A binder for this site had to cover exposed aromatic and aliphatic side chains while also accommodating the acidic and basic groups around them. The site lay on helix and loop residues of an archaeal Roadblock/LAMTOR2 domain-containing protein, and the starting design was an 87-residue minibinder.

Target sequence: MQKTPSQKWTERIAQYRMKCQNIMELSKSIRYVGLINEYGRTLTGIFRPGLNVLLSNEPARNEFFLVSTMLAMRSKASLAIGNMDSAVLRHDRVTIIVFQRKEGIYYISVNKIVAPDAVNKIIAKIKKII

Starting binder sequence: SEIEDLKIYAEGTKNLLKLLRAKGVNPRTVKTLAELSKLVVSERVDKLIKEVKENGGPQSDIDELLRIRKEFIDDTNEFIKKVEGDI

The predicted pose of the binder on its target:
């Protein structure tokens, strides 16, 4: 008997969460890993235990909305330079790494102290997971 | 549901455009972002309509998606007219 749409969805979310858990395990410097849909809603997300959350509910929704909108508008505005591979946003308190995939947008927050070389290595490792 | 996600996205997009205008972002940039937003929302509506049809979903969902698109396009066109006055 074939699985119901609800059962297929639940299995898909579990697979996404497993990928997010594998990403979290790549480095102790990773603070948050989430998969955000194209509308900015979190499908699944994992915070490193014991850390203060830097964005509350509404600021977090605004952040994810801005990221999803930026990616959508970039895809409509320029095709000459190819598809986006990854994006890195370096803030005073964190570095944000973003990947666009079929299932959504992977949003990874990394400690501000991590050097650019280490960020590039984390990116390469994430690509093998997603 | 994805229809509800789209509704929230469409409203959020309108609010973002209004914020950018209010913050004094270059009006040509705001206009360009508004025009691109119409393309993004239209594409997502078309994708969801296709999915509703493929899954045997109700016509009422398709009607709601068309209403969301029409409302967004109309509101955004009105917003663009105001932005053009800033140029």
């Amino acid at each position: 008997m074939q699985k119901t749409p609800s059962q297929k969805w639940t299995e898909r979310i579990a697979q996404y969460r497993m990928k997010c858990q594998n990403i979290m395990e790549l480095s102790k410097s990773i603070r948050y890993v989430g998969l955000i849909n194209e509308y900015g809603r979190t499908l699944t997300g994992i915070f490193r235990p014991g850390l203060n959350v830097l964005l509350s509910n509404e600021p977090a929704r605004n952040e994810f909305f801005l990221v999803s909108t930026m990616l959508a508008m970039r895809s409509k505005a320029s095709l000459a330079i190819g598809n986006m591979d990854s994006a890195v946003l370096r803030h005073d308190r964190v570095t944000i790494i973003v990947f666009q995939r079929k299932e959504g947008i992977y949003y990874i927050s990394v400690n501000k102290i991590v050097a650019p070389d280490a960020v590039n290595k984390i990116i390469a490792k994430i690509k093998k997971i997603i | 549901s994805e229809i509800e996600d789209l509704k929230i996205y469409a409203e959020g997009t309108k609010n973002l455009l209004k914020l950018l205008r209010a913050k004094g972002v270059n009006p040509r940039t705001v206009k360009t972002l508004a025009e691109l937003s119409k393309l993004v929302v239209s594409e997502r509506v078309d994708k969801l309509i296709k999915e509703v049809k493929e899954n045997g979903g109700p016509q009422s969902d398709i009607d709601e998606l068309l209403r969301i698109r029409k409302e967004f396009i109309d509101d955004t066109n009105e917003f663009i007219k105001k932005v053009e006055g800033d140029i």

All structures, and all gains, losses and ties in binding, were computed rather than measured.

At the start, the binder's first helix laid Asp5, Leu6, Tyr9 and Leu16 across a target surface that included Tyr39, Arg41, Phe65 and Leu66. Its second helix covered the target's Ala72 and Met73 and formed salt bridges to the target's Glu38 and Lys76. Every swap below was made in the binder, on the running best of the time.

In round 1, the variant with Tyr9Phe and Arg44Met had a predicted affinity similar to that of the starting design. Binder Phe9 kept the ring contacts with target Tyr39 and Phe65 and added Thr69, suggesting that the hydroxyl was dispensable here. Binder Met44 stayed against target Tyr39 but gave up arginine's salt bridge and backbone hydrogen bond to Glu38, and binder Leu16 lost target Leu66. Neither swap was kept.

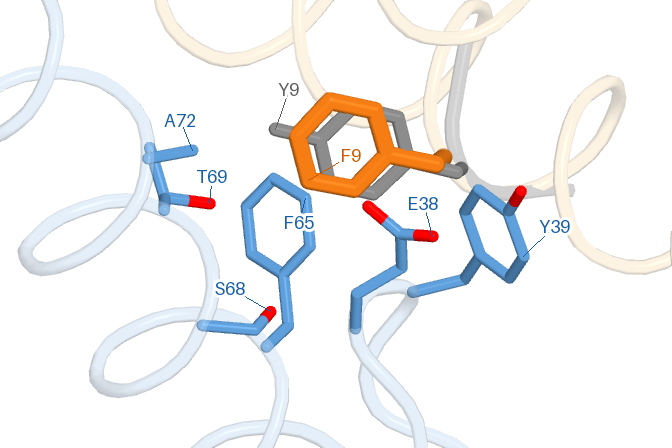
Tyr9Phe near target Tyr39, Phe65 and Thr69, with the old side chain gray, the new one orange and target residues blue. The close-ups each come from a single predicted structure, whose polar contacts are dashed; the text goes by what most predictions agree on, which may be fewer bonds.

Edited by Lys47Tyr in round 2, the binder was predicted to bind less strongly. Lys47, on its second helix, had paired with Glu38 in a target loop. The variant could not be placed reliably, but losing that charge pair was a plausible cost.

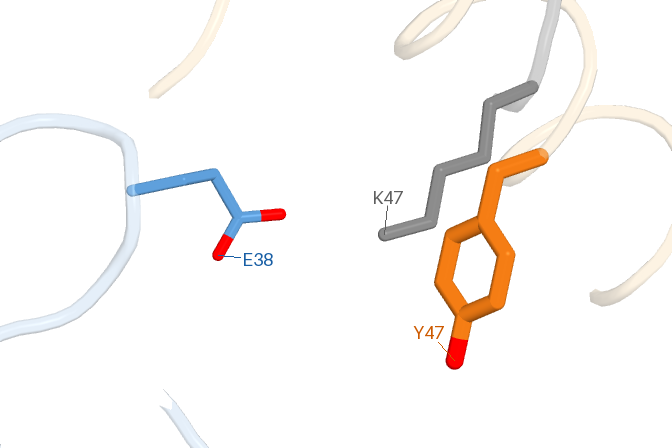
Lys47Tyr beside target Glu38.

Round 3 set Asp5Thr, Gly12Ile, Leu16Phe and Glu43Arg against the running best, and the predicted advantage went to the running best. Binder Asp5 had hydrogen-bonded to target Asn37 and paired with Arg41, while binder Glu43 had paired with target Lys76. Neither replacement could supply the negative charge, although with four swaps and an uncertain pose, no single one could be blamed.

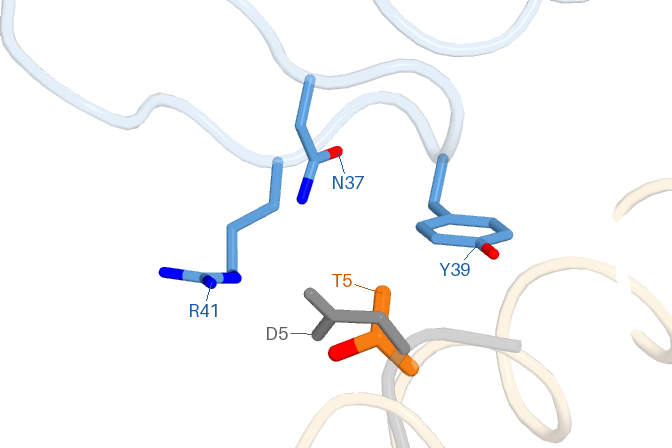
Asp5Thr, laid onto the earlier design's pose, with target Asn37, Tyr39 and Arg41.

The takeaway for Tyr9Glu in round 4 was that predicted binding deteriorated. The binder's tyrosine had rested against target Tyr39 and Phe65. No dependable pose emerged for glutamate, which presumably made a poor partner for two aromatic rings because a carboxylate is costly to remove from water.

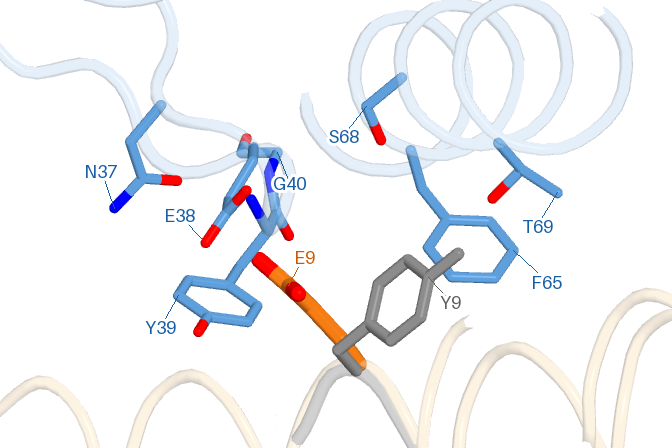
Tyr9Glu, overlaid on the earlier pose, among target Tyr39, Phe65 and Thr69.

The round 5 variant, carrying Leu6Phe, Thr13Val, Leu16Phe and Leu48Tyr, had lower computed affinity than the running best. Binder Leu6 had leaned on target Tyr39, and binder Leu16 on target Phe65 and Leu66, while the other two positions only grazed the site. Three new rings may have crowded the interface, but the modelled complex was too uncertain to show it.

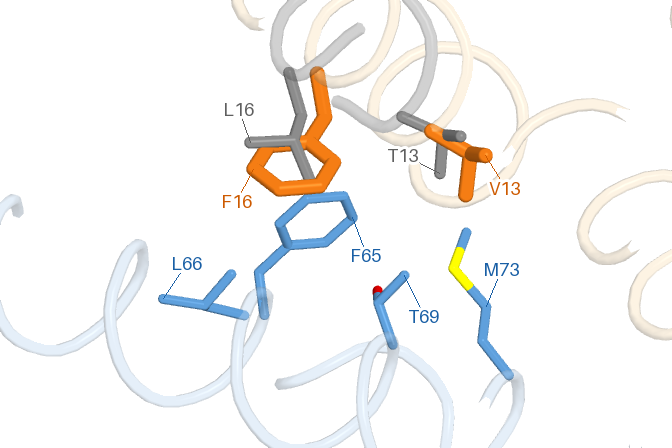
Leu16Phe and Thr13Val with target Phe65, Leu66, Thr69 and Met73.

With Tyr9Ala, Gly12Gln, Leu36Asp and Leu48Phe in round 6, the binder was expected to hold the target less strongly. These swaps removed the ring at binder position 9 and put a charge at position 36, which had lightly brushed target Met73, Lys76 and Ala77. Either could have hurt, though there was no trustworthy geometry to check.

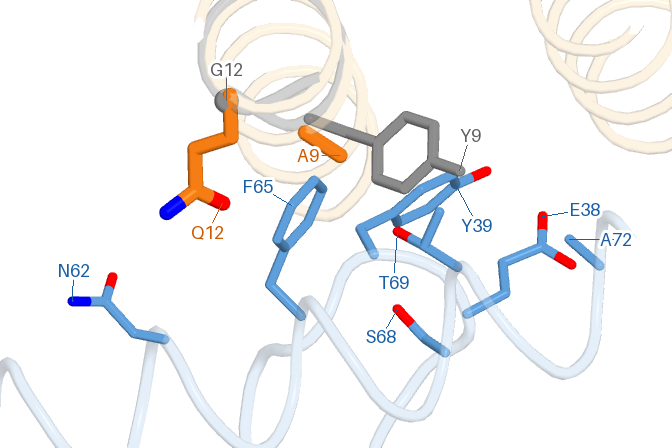
Tyr9Ala and Gly12Gln near target Tyr39, Asn62, Phe65 and Thr69.

Round 7 compared Ile8Glu plus Arg44Met with the running best, and the modelled advantage lay with the variant. Ile8, on the binder's first helix, had made no lasting contact, whereas Glu8 formed a salt bridge with target Arg41. Binder Met44 lost arginine's polar bonds to target Glu38 but still lay against Glu38 and Tyr39. The new charge pair was a plausible source of the gain, although neither swap was tried alone. Both were carried forward.

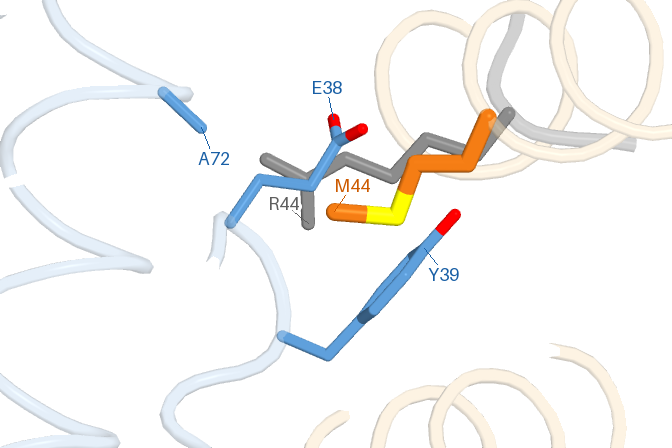
Arg44Met beside target Glu38, Tyr39 and Ala72.

For Glu2Asp, Asp5Asn, Tyr9Glu and Lys47Asn in round 8, the upshot was a sharp fall in predicted binding. The variant lacked the charges that had paired with target Arg41 and Glu38. It also lacked binder Tyr9, which in the running best now hydrogen-bonded to target Thr69 as well. Its placement was unresolved, and several losses may have added up.

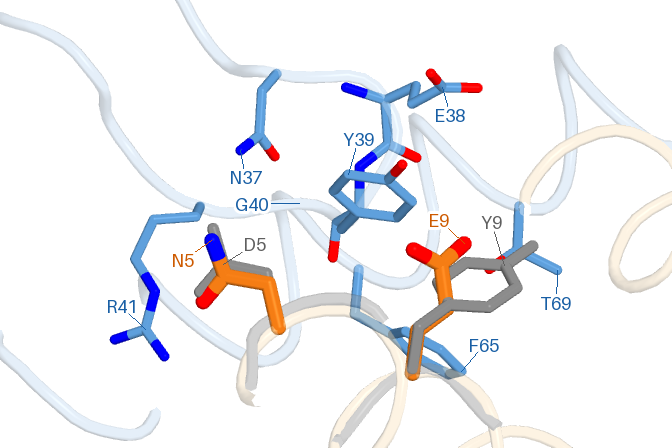
Tyr9Glu and Asp5Asn, laid onto the earlier pose, with target Asn37, Tyr39, Arg41 and Phe65.

In round 9, the Tyr9Gln and Leu48Phe variant had far lower predicted affinity than the running best. Binder Leu48 had only skimmed target Tyr39, whereas binder Tyr9 had engaged target Tyr39, Phe65 and Thr69. Loss of that ring was the likelier cause, in line with round 4, but the swaps came together and gave no reliable structure.

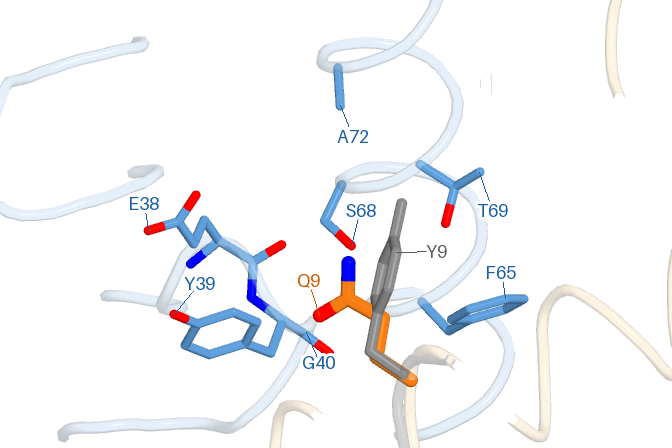
Tyr9Gln, superimposed on the earlier pose, near target Tyr39, Phe65 and Thr69.

Once edited by Glu43Leu in round 10, the binder was computed to bind less strongly. Its glutamate had both lain along target Lys76 and paired with that residue's charge. The new pose was doubtful, but leucine could offer only nonpolar contact, which suggested that the salt bridge mattered.

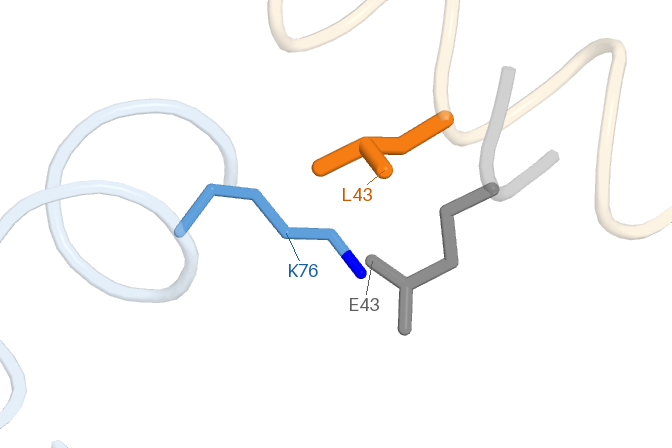
Glu43Leu beside target Lys76.

Round 11 matched Gly12Arg against the running best, with a large predicted advantage to the variant. Glycine, on the binder's first helix, had scarcely reached target Phe65. Arginine stretched along target Arg61 and Phe65 and formed a salt bridge with Glu58, while binder Glu8 gained a bridge to target Arg61. The added packing and charge pairing apparently outweighed the repulsion between the two nearby arginines. The swap joined the running best.

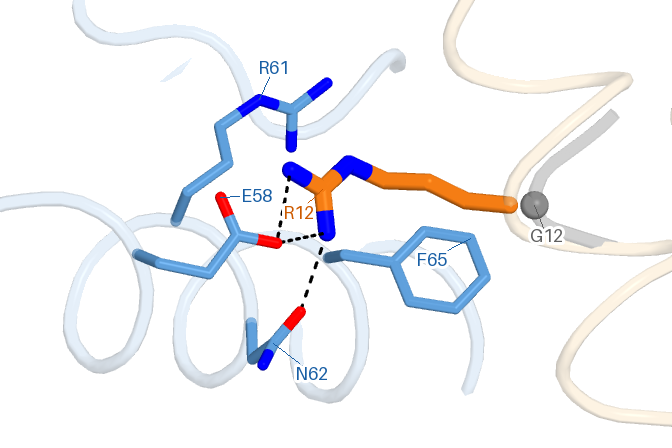
Gly12Arg with target Glu58, Arg61, Asn62 and Phe65.

The takeaway for Leu33Val in round 12 was that modelled binding held steady. On the binder's second helix, valine settled against target Met73, which leucine by then only brushed, but binder Leu39 lost its contact with target Lys76. The two effects may have cancelled, and Leu33 stayed.

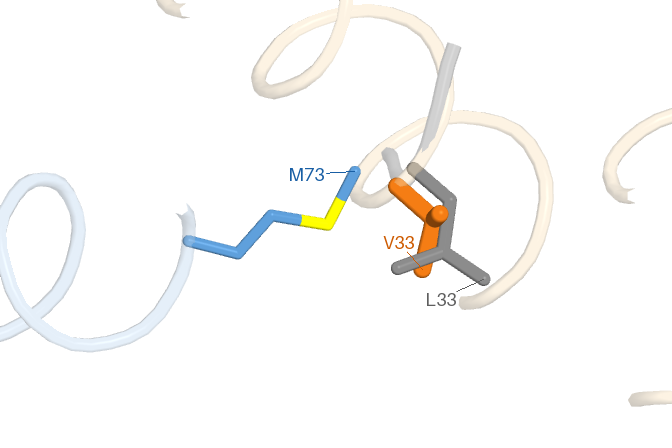
Leu33Val beside target Met73.

In round 13, the Glu8Phe variant showed far lower computed affinity than the running best. The ring rested on target Arg41, but the salt bridges to Arg41 and Arg61 were gone, and binder Arg12 no longer lay against target Arg61. Near these two target arginines, negative charge appeared to be worth much more than nonpolar surface.

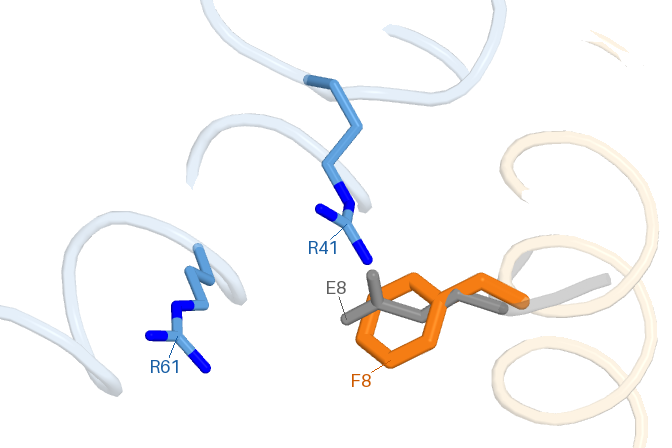
Glu8Phe with target Arg41 and Arg61.

Given Tyr9Trp, Arg12Tyr, Leu39Trp and Glu43Asp in round 14, the binder was predicted to bind much less strongly. Its new residues at positions 9, 39 and 43 reproduced the old contacts. Binder Tyr12 still covered target Arg61 and Phe65 but lacked the bridge to Glu58, and binder Leu36 lost target Lys76. The missing bridge may have contributed, though its share could not be separated from the other changes.

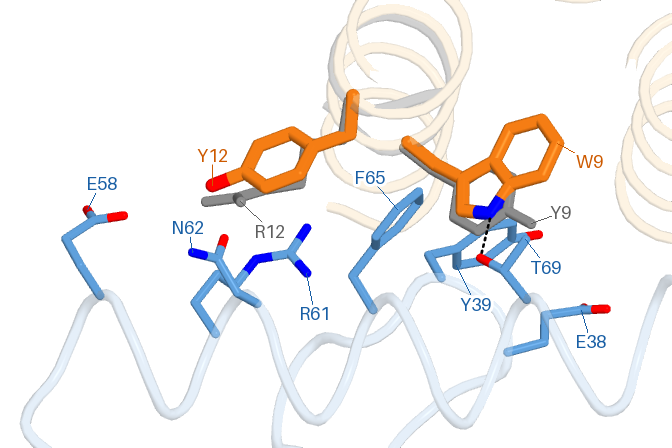
Tyr9Trp and Arg12Tyr among target Tyr39, Glu58, Arg61, Phe65 and Thr69.

Round 15 weighed Arg12Met against the running best, and the prediction favored the running best. Methionine preserved the packing against target Arg61 and Phe65 and removed the like-charge pairing, yet it could not form a salt bridge with Glu58. This single swap implied that arginine contributed through its charge as well as its long chain.

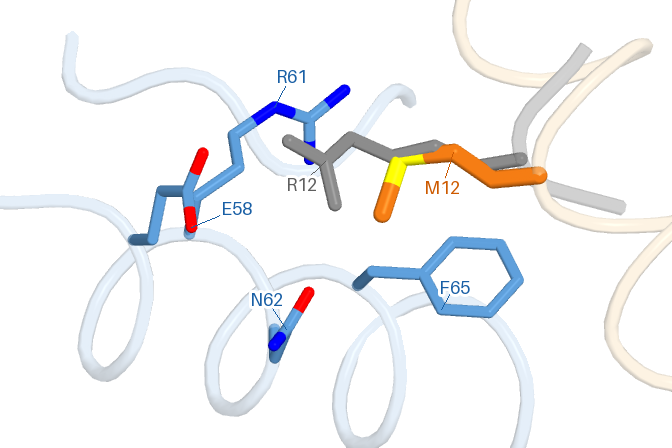
Arg12Met near target Glu58, Arg61 and Phe65.

For Glu8Asp, Tyr9Gln, Arg12Met and Thr13Tyr in round 16, the result was that predicted binding deteriorated steeply. The swaps shortened the acid that had reached target Arg41 and Arg61, removed the ring at binder position 9, took away the partner of target Glu58 and added bulk near target Phe65. Without a credible pose, these remained only possible causes.

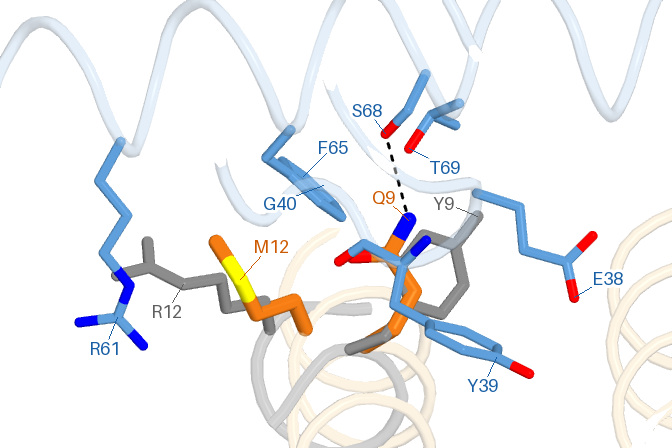
Tyr9Gln and Arg12Met with target Tyr39, Arg61, Phe65 and Thr69.

The round 17 variant, with Leu19Phe, Leu36Met, Leu39Glu and Lys47Arg, had higher predicted affinity than the running best. Binder Arg47 maintained the bridge to target Glu38, binder Met36 stayed on target Met73, and position 19 made no stable target contact before or after. Packing against target Lys76 fell away at binder positions 36, 39 and 43. The contacts did not explain the gain. All four swaps were carried forward.

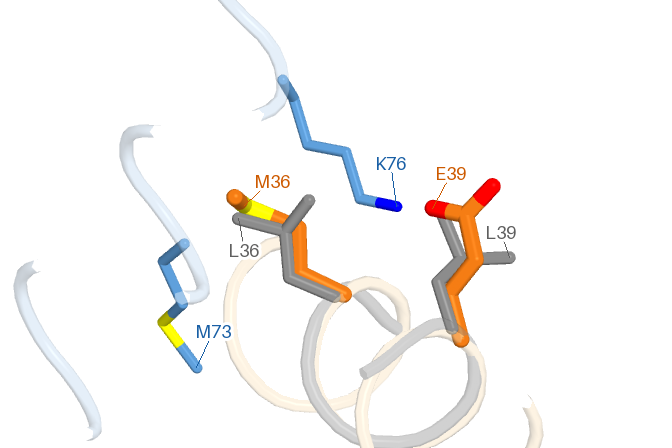
Leu36Met and Leu39Glu beside target Met73 and Lys76.

Edited by Leu6Ile in round 18, the binder was expected to bind less strongly. Both side chains lay against target Tyr39, so the contacts offered no explanation. Isoleucine's branch near the backbone may have suited the first helix less well, and leucine was retained.

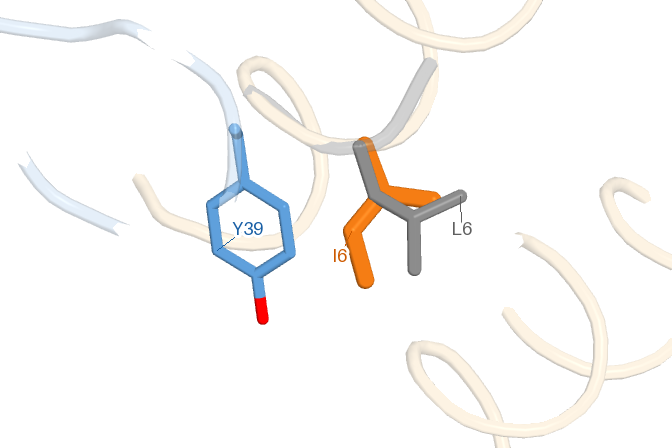
Leu6Ile beside target Tyr39.

The best design overall came from round 17 and carried Ile8Glu, Gly12Arg, Leu19Phe, Leu36Met, Leu39Glu, Arg44Met and Lys47Arg. It was predicted to bind far better than the starting design, with a confidently modelled interface.

Final binder sequence: SEIEDLKEYAERTKNLLKFLRAKGVNPRTVKTLAEMSKEVVSEMVDRLIKEVKENGGPQSDIDELLRIRKEFIDDTNEFIKKVEGDI

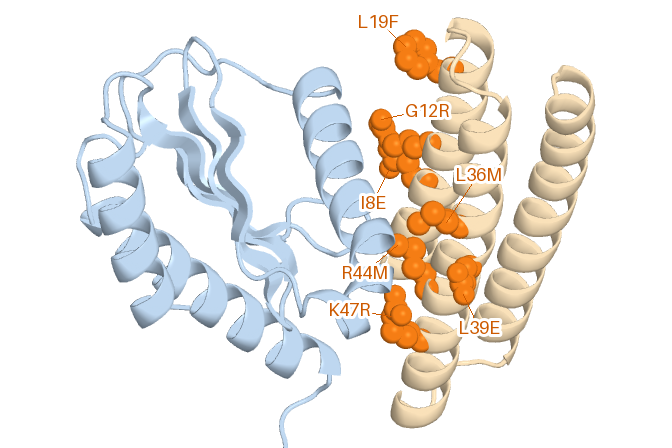
The whole final complex, with the target pale blue, the binder pale orange and the side chains that differ from the start as orange spheres.

Taken together, the predictions favored a nonpolar center bordered by complementary charges. On the binder's first helix, that meant an aromatic ring at position 9 against target Tyr39 and Phe65, flanked by leucines at 6 and 16. Tyrosine served at 9, phenylalanine was tolerated in a double swap, and tryptophan appeared only in a losing combination. The same helix offered Asp5 to target Asn37 and Arg41, Glu8 to target Arg41 and Arg61, and Arg12 to target Glu58 and Phe65.

On the second helix, the favored design placed Met36, Val40 and Met44 against target Met73, Ala72 and Tyr39 respectively, with an acid at 43 for target Lys76 and a base at 47 for target Glu38. The predictions argued against trading the ring at binder position 9 for an acid, or leucine at 6 for isoleucine. They also disfavored the uncharged replacements tried singly for Glu8, Arg12, Glu43 and Lys47, even where the new side chain still packed against the target.